The binder covers a mostly helical face of a bacterial Hpt domain-containing protein, where hydrophobic side chains lie among charged and polar ones. All structures and outcomes here are predictions, with no binding experiment behind them.

Target: MGTTLDEDITAREAQSTDRPVDLAHLARQTMGSRELEREVLHLFLRQTARVMPRFADPSADRVLLAHILLGSARGIGARQVAAAAERLEQVARVNPRAIERELDDLAEAIETTNSFIRTLVAA

Starting minibinder: DDDDEDDDEISEEEREIIALFEILYPLLRGLGNEEDAEKIFRIIRRFTNGHSEEAIRRFLRAFRASQ

Predicted structure:
């Protein structure tokens, strides 16, 4: 369990989970390198910009597209995007034509997350 | 077909390449891997400090084969 009974640790974890990106997770994945964090976040911005429009193509593999976003979001600690991508993947496996709500949820999570990311990489 | 895994030892540098690969791999699946293969190579080389170009290219080949 990531939480301890220490209130200070719990407060830091709660503060971290309020952000669209779990910065502690990202720091661990990038070995504390701020430069690498920036590169990874730029890649995420590019990936979401390239992948999200592909959902509009009725011939696209929507399960694969959702799975790609799920992996990327988990990798950088974008938990809301990961949750939305996972739900979209699950629905697309059952009926790829009935994904409108889940795609809207995913787009909203991505917009929130990417707005936050842009403030990090601009700084 | 026996690789360096028979040594039972993964160096800190190899752990760094593996960790970088794990976060970079899903990001590249959505970008058309060819565009960013060189970028991954530069990132890994830059942040692992000391891995040979050959070792890094071996990981990138494995990445592409897993497509």
């Amino acid at each position: 369990m990531g939480t301890t009974l220490d209130e200070d640790i719990t407060a830091r974890e709660a503060q971290s989970t309020d952000r669209p990106v779990d910065l502690a997770h990202l720091a661990r994945q990038t070995m504390g390198s701020r430069e690498l964090e920036r590169e990874v976040l730029h890649l995420f911005l590019r990936q979401t910009a390239r992948v999200m429009p592909r959902f509009a193509d009725p011939s696209a593999d929507r399960v694969l597209l959702a799975h790609i976003l799920l992996g990327s979001a988990r990798g950088i600690g974008a938990r809301q995007v990961a949750a939305a991508a996972e739900r979209l993947e699950q629905v697309a496996r059952v009926n790829p034509r009935a994904i409108e709500r889940e795609l809207d949820d995913l787009a909203e999570a991505i917009e929130t997350t990417n707005s936050f990311i842009r403030t990090l990489v601009a700084a | 077909d026996d690789d360096d895994e028979d040594d039972d030892e993964i160096s800190e540098e190899e752990r760094e390449i593996i960790a970088l690969f794990e976060i970079l791999y899903p990001l590249l699946r959505g970008l058309g891997n060819e565009e960013d293969a060189e970028k991954i190579f530069r990132i890994i080389r830059r942040f692992t400090n000391g891995h040979s170009e050959e070792a890094i290219r071996r990981f990138l080949r494995a990445f592409r084969a897993s497509q």

Each design is compared with the baseline, the best so far. Residues belong to the binder unless marked as the target's.

Does aspartate in place of Glu35 make the binder bind better? No, predicted binding stays about the same. Neither acid steadily touches the target, and the baseline stands.

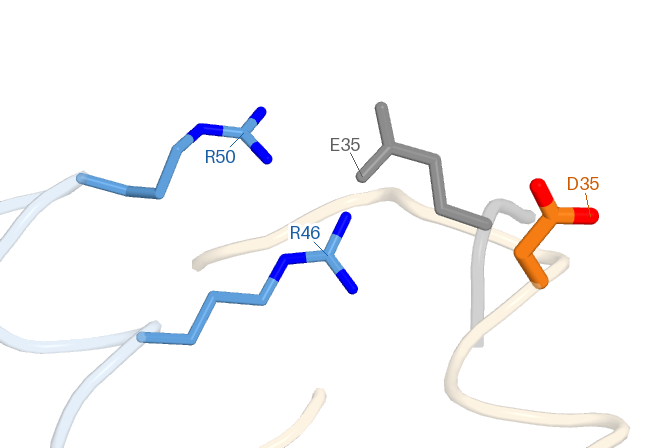
Aspartate (orange) in place of Glu35 (gray), with target Arg46 and Arg50 (blue). These views use one predicted model apiece and draw its polar contacts as dashes; the text counts only contacts that most of the models share.

With glutamate in place of Leu27, does the binder hold on as well? No, it is predicted to hold less well. Leucine rests against target Leu43, Phe44 and Ser72, where burying a charge is probably costly. The variant cannot be placed reliably.

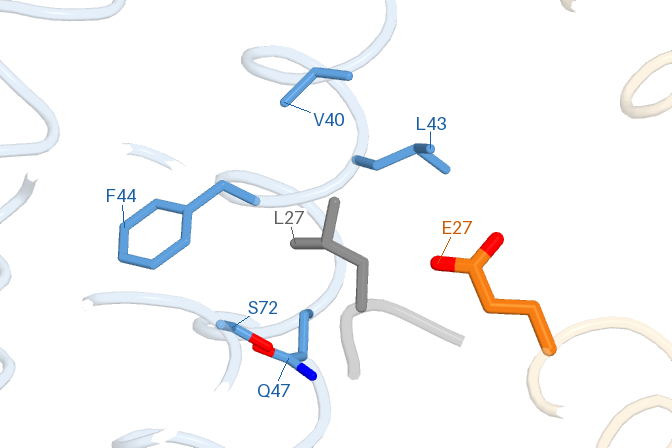
Glutamate in place of Leu27, overlaid on the baseline pose, with target Leu43 and Phe44.

Do lysine in place of Leu24, phenylalanine in place of Leu27, alanine in place of Lys39 and leucine in place of Phe47 improve or spoil binding? They spoil predicted binding. Alanine cannot keep Lys39's salt bridge to target Glu39, and phenylalanine may crowd Leu27's site, but no dependable pose shows the cause.

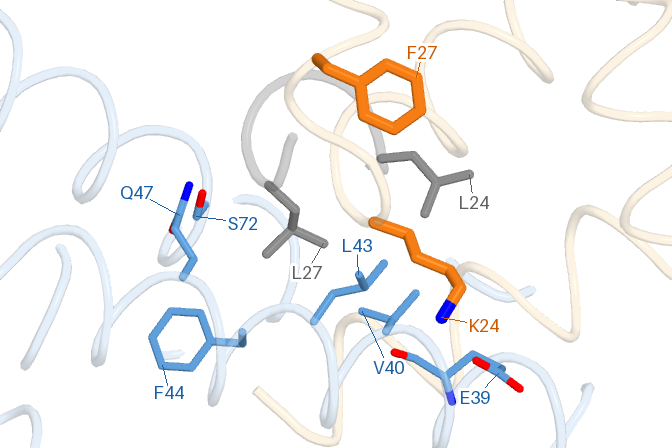
Phenylalanine and lysine in place of Leu27 and Leu24, overlaid beside target Val40 and Leu43.

Do methionine in place of Leu20 and leucines in place of Pro26 and Arg29 strengthen binding? No, modelled binding is worse and the pose uncertain. The original residues meet target Met31, Gly71, Ser72 and Ile68; leucine may fit poorly where Pro26 approaches the target helix.

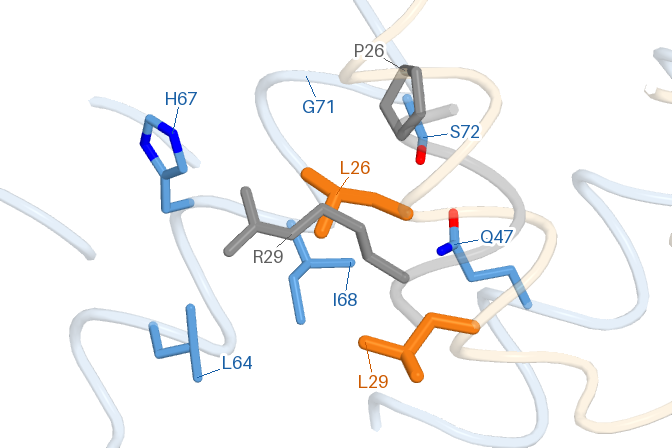
Leucines in place of Pro26 and Arg29, with target Ile68, Gly71 and Ser72.

Is the grip as good with leucine in place of Glu16 and serine in place of Ile23? No, the predicted grip weakens, with no clear placement. Glu16 touches target Met31, while Ile23 covers target Gln29, Val40 and Gly75, a patch that small, polar serine probably underfills.

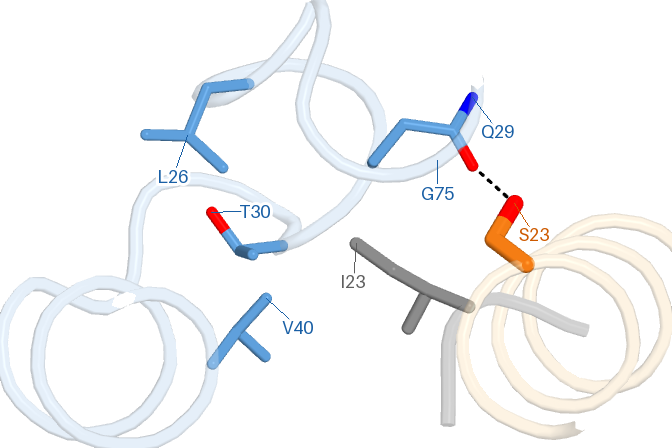
Serine in place of Ile23, with target Gln29, Val40 and Gly75.

Does asparagine in place of Asp36 help or harm binding? It seems to do neither in the prediction. The salt bridge to target Arg46 fades to a glancing contact, suggesting that this pair contributes little. Asp36 stays.

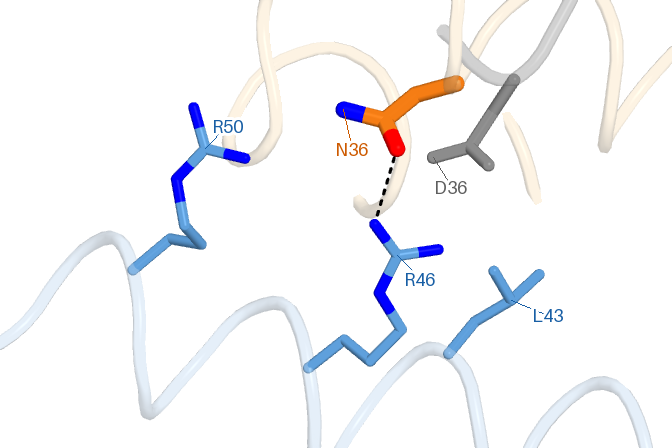
Asparagine in place of Asp36, with target Arg46 and Arg50.

Do methionine in place of Ile23 and tryptophan in place of Lys39 improve binding? Yes, predicted binding rises, making this the baseline. Flexible methionine keeps target Gln29 and Val40 and trades target Gly75 for Thr30 and Leu36. Tryptophan replaces the salt bridge to target Glu39 with a hydrogen bond and lies against target His42, Leu43 and Arg46. Either edit could explain the gain.

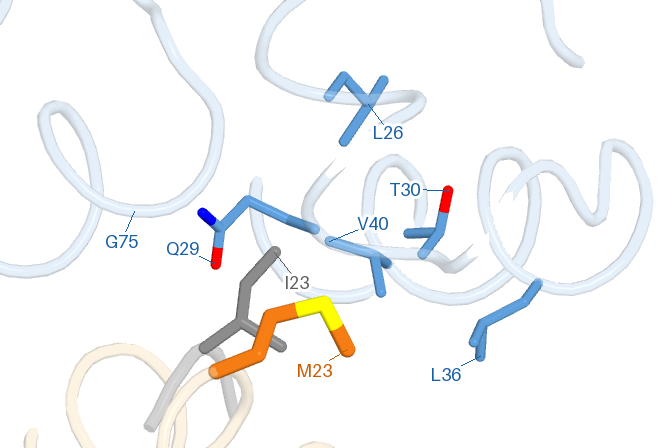
Methionine in place of Ile23, with target Gln29, Thr30, Leu36 and Val40.

Does the hold survive aspartate in place of Met23, glutamate in place of Trp39 and asparagines in place of Arg29 and Arg46? No, it is predicted to be far weaker, with no trustworthy pose. Losing hydrophobic packing and Arg46's salt bridges to target Glu35 and Glu39 probably hurts, as may adding an acid near them.

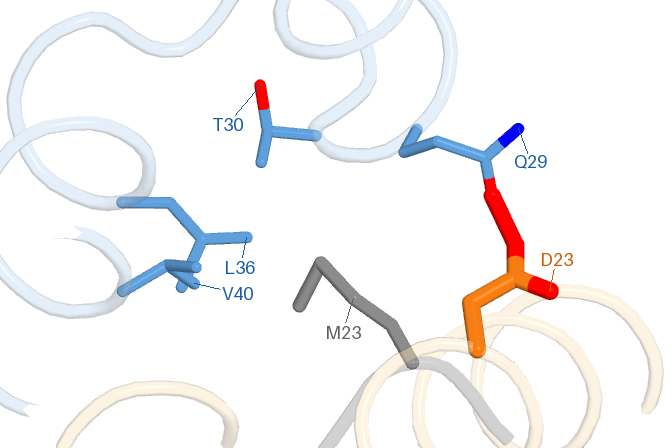
Aspartate in place of Met23, with target Leu36 and Val40.

Do proline in place of Ala19, glutamine in place of Arg29, glutamate in place of Gly30 and lysine in place of Trp39 improve or spoil binding? They improve predicted binding, and all carry forward. Where glycine hardly reached, Glu30 meets target Val51 and Ile68 and forms a salt bridge with target Arg54. Gln29 touches target Ile68 and adds a backbone hydrogen bond to target Gln47. Pro19 and Lys39 only graze the target, so the loop is the likeliest contributor.

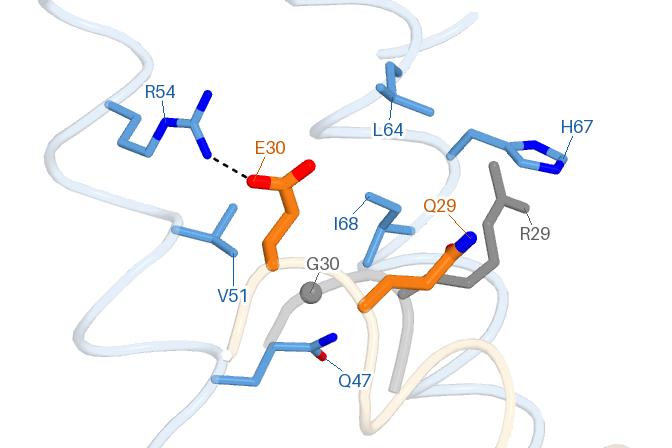
Glutamate and glutamine in place of Gly30 and Arg29, with target Gln47, Arg54 and Ile68.

Is binding better with leucines in place of Ile17 and Ile40 and asparagine in place of Phe47? Yes, computed binding goes up, giving a new baseline. Leu17 picks up target Met31, previously Phe47's partner, while polar Asn47 hydrogen-bonds to target Ser33 and Glu35. Leu40 keeps target Glu39 but loses target Leu36 and Leu43. The edits' shares cannot be separated.

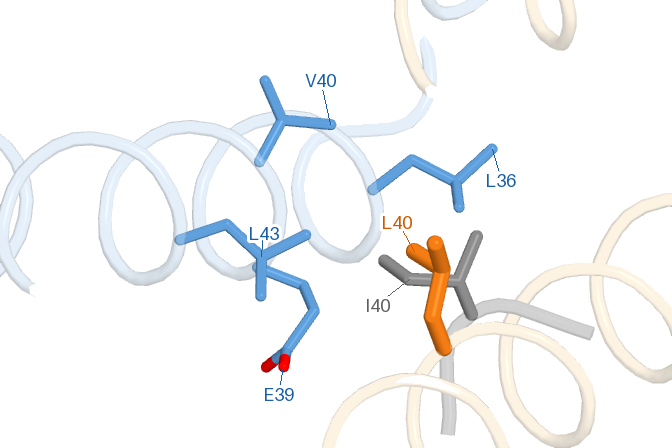
Leucine in place of Ile40, with target Leu36, Glu39 and Leu43.

With alanine in place of Pro26, does the binder hold on as well? Yes, and it is predicted to hold even better, so alanine stays. It keeps the backbone hydrogen bonds to target Gln47 and Ser72 and the contact with target Gly71. Leu20 gains target Leu36, and Leu27 gains target Val40 and Leu43, suggesting that the smaller residue lets the helix settle more snugly.

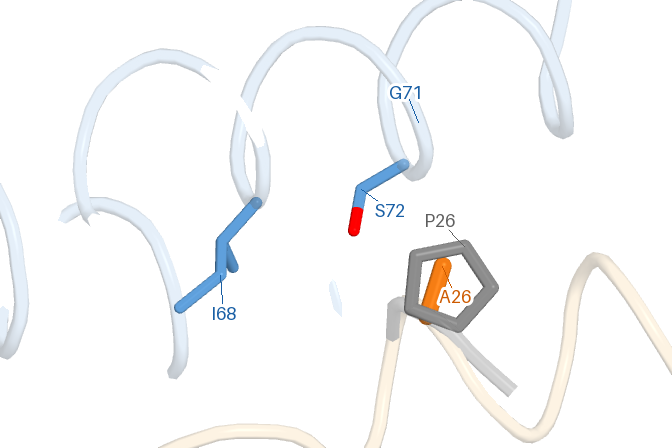
Alanine in place of Pro26, with target Ile68, Gly71 and Ser72.

Do leucine in place of Glu13, alanine in place of Leu20 and serine in place of Glu22 help or harm binding? They greatly harm predicted binding. The pose shifts, and position 20 leaves target Met31 and Leu36 for Gly75 and Ile76. Positions 13 and 22 have no lasting contacts before or after, so the lost leucine is the main suspect.

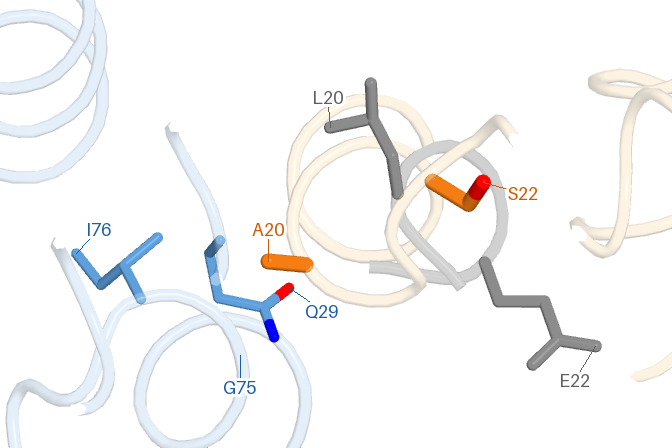
Alanine and serine in place of Leu20 and Glu22, with the baseline overlaid, beside target Gly75 and Ile76.

Do aspartate in place of Leu24 and valine in place of Ile43 strengthen binding? No, modelled binding is far worse and the placement unresolved. Aspartate brings charge near target Val40, which Leu24 brushes, and shorter valine may loosen Ile43's fit against target Glu35, Leu36 and Glu39.

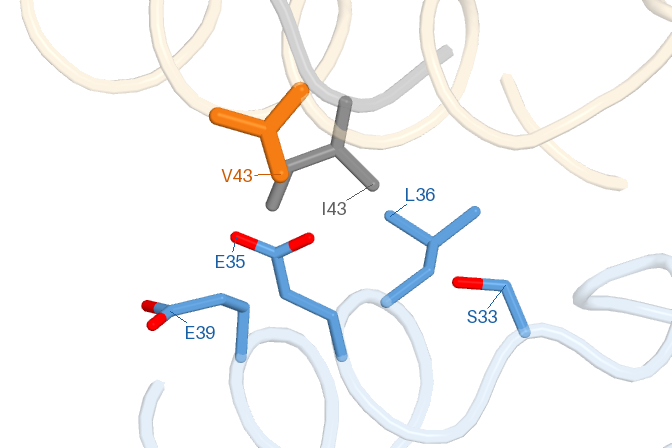
Valine in place of Ile43, overlaid beside target Glu35, Leu36 and Glu39.

Is the grip preserved with isoleucine in place of Leu27 and lysine in place of Ile44? No, the predicted grip is far weaker, without a reliable pose. Isoleucine branches nearer the backbone and may misfit Leu27's site among target Val40, Leu43, Phe44 and Ile76. Lysine also puts charge where Ile44 meets target Leu36.

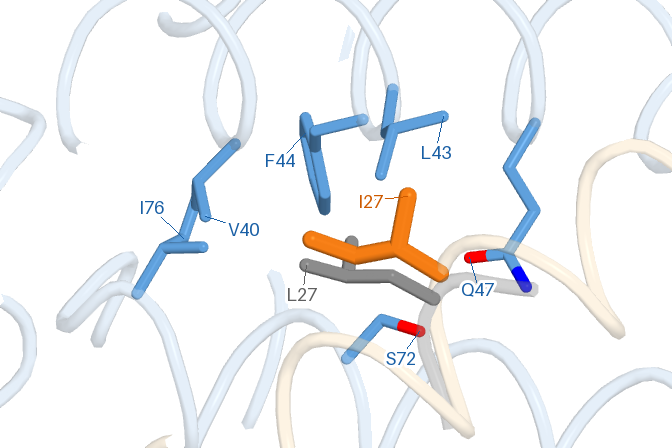
Isoleucine in place of Leu27, overlaid beside target Val40, Phe44 and Ile76.

Do isoleucine in place of Leu17, glutamate in place of Leu20 and methionine in place of Gln29 improve or spoil binding? They badly spoil predicted binding, leaving the pose in doubt. Glutamate probably suits Leu20's hydrophobic partners, target Met31 and Leu36, poorly, though the other edits may contribute.

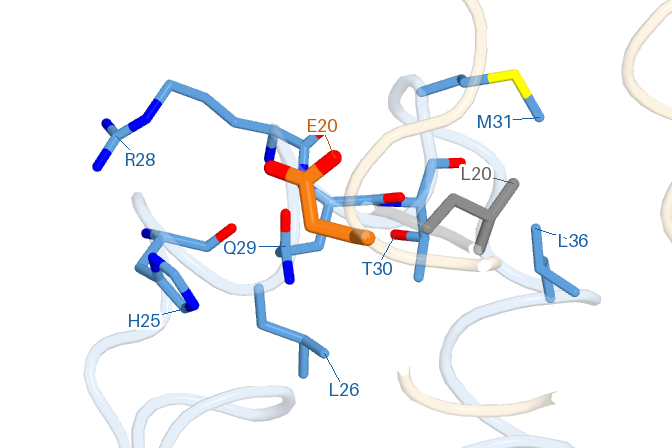
Glutamate in place of Leu20, overlaid beside target Met31 and Leu36.

Is binding better with glutamine in place of Leu28 and tyrosine in place of Arg46? No, computed binding is far worse, and no convincing pose emerges. Losing Leu28's hydrophobic contact with target Leu43, Arg46's salt bridge to target Glu35, or both could explain it.

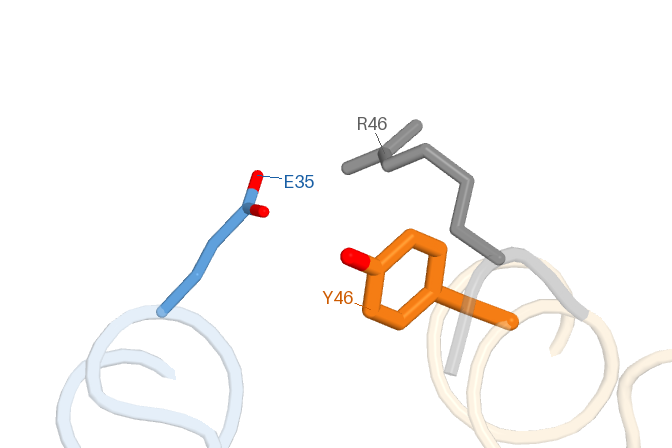
Tyrosine in place of Arg46, overlaid beside target Glu35.

With alanine in place of Ser11, does the binder hold on as well? Yes, about as well in the prediction. Neither residue steadily engages the target from this loop, and the baseline keeps serine.

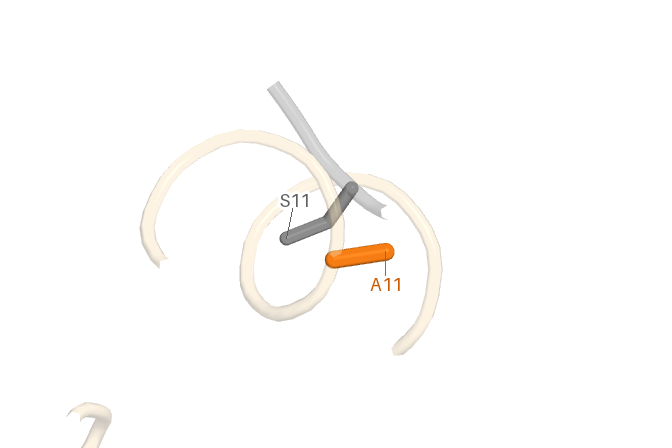
Alanine in place of Ser11, with no target residue close enough to draw.

Do isoleucine in place of Ala26 and phenylalanine in place of Leu28 help or harm binding? They greatly harm predicted binding. Ile26 touches target Gly71 and Ser72 but loses the backbone hydrogen bond to the latter, while Phe28 still meets target Leu43. Leu27 loses target Val40 and Ile76, suggesting that bulkier neighbours lever it away.

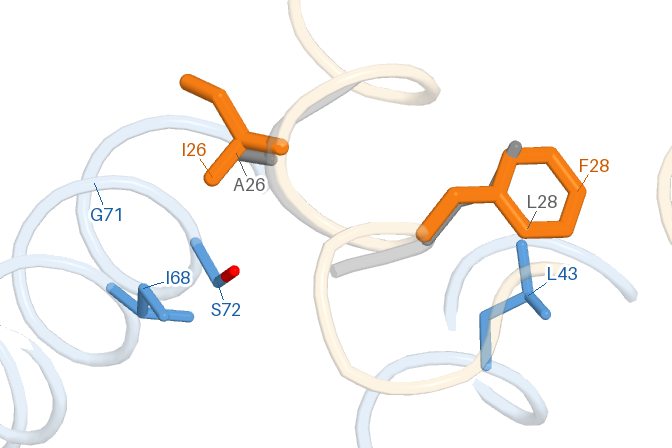
Isoleucine and phenylalanine in place of Ala26 and Leu28, with target Leu43, Gly71 and Ser72.

The best design is the one that introduces Ala26, and it is predicted to bind far better than the start. It also carries Leu17, Pro19, Met23, Gln29, Glu30, Leu40 and Asn47, and its interface is modelled with confidence.

Final sequence: DDDDEDDDEISEEERELIPLFEMLYALLQELGNEEDAEKLFRIIRRNTNGHSEEAIRRFLRAFRASQ

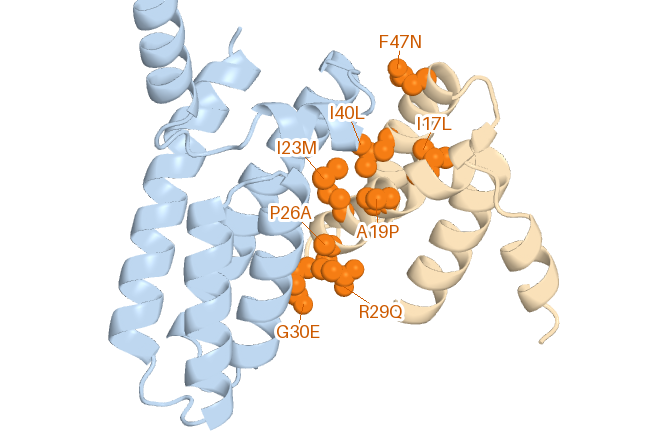
The final complex, with the target pale blue, the binder pale orange and side chains changed from the start as orange spheres.

The predictions favor a hydrophobic ridge on the binder's second helix: Leu20 against target Met31 and Leu36, Met23 over target Val40 and Gly75, and Leu27 among target Leu43, Phe44 and Ile76, with Leu28 alongside. Small alanine suits position 26, whose backbone bonds to target Gln47 and Ser72. In the following loop, the favored combination has Gln29 beside target Ile68 and Glu30 paired with target Arg54.

On the third helix, they favor aliphatic residues at 40, 43 and 44 along the target helix bearing Leu36 and Leu43, with Lys39 and Arg46 facing target Glu39 and Glu35, though position 39 also accepts tryptophan. They disfavor an acid at 27 and, judging from combined edits only, small or acidic residues at 20 and 23, bulk at 26, charge at 24 or 44, and the loss of Arg46.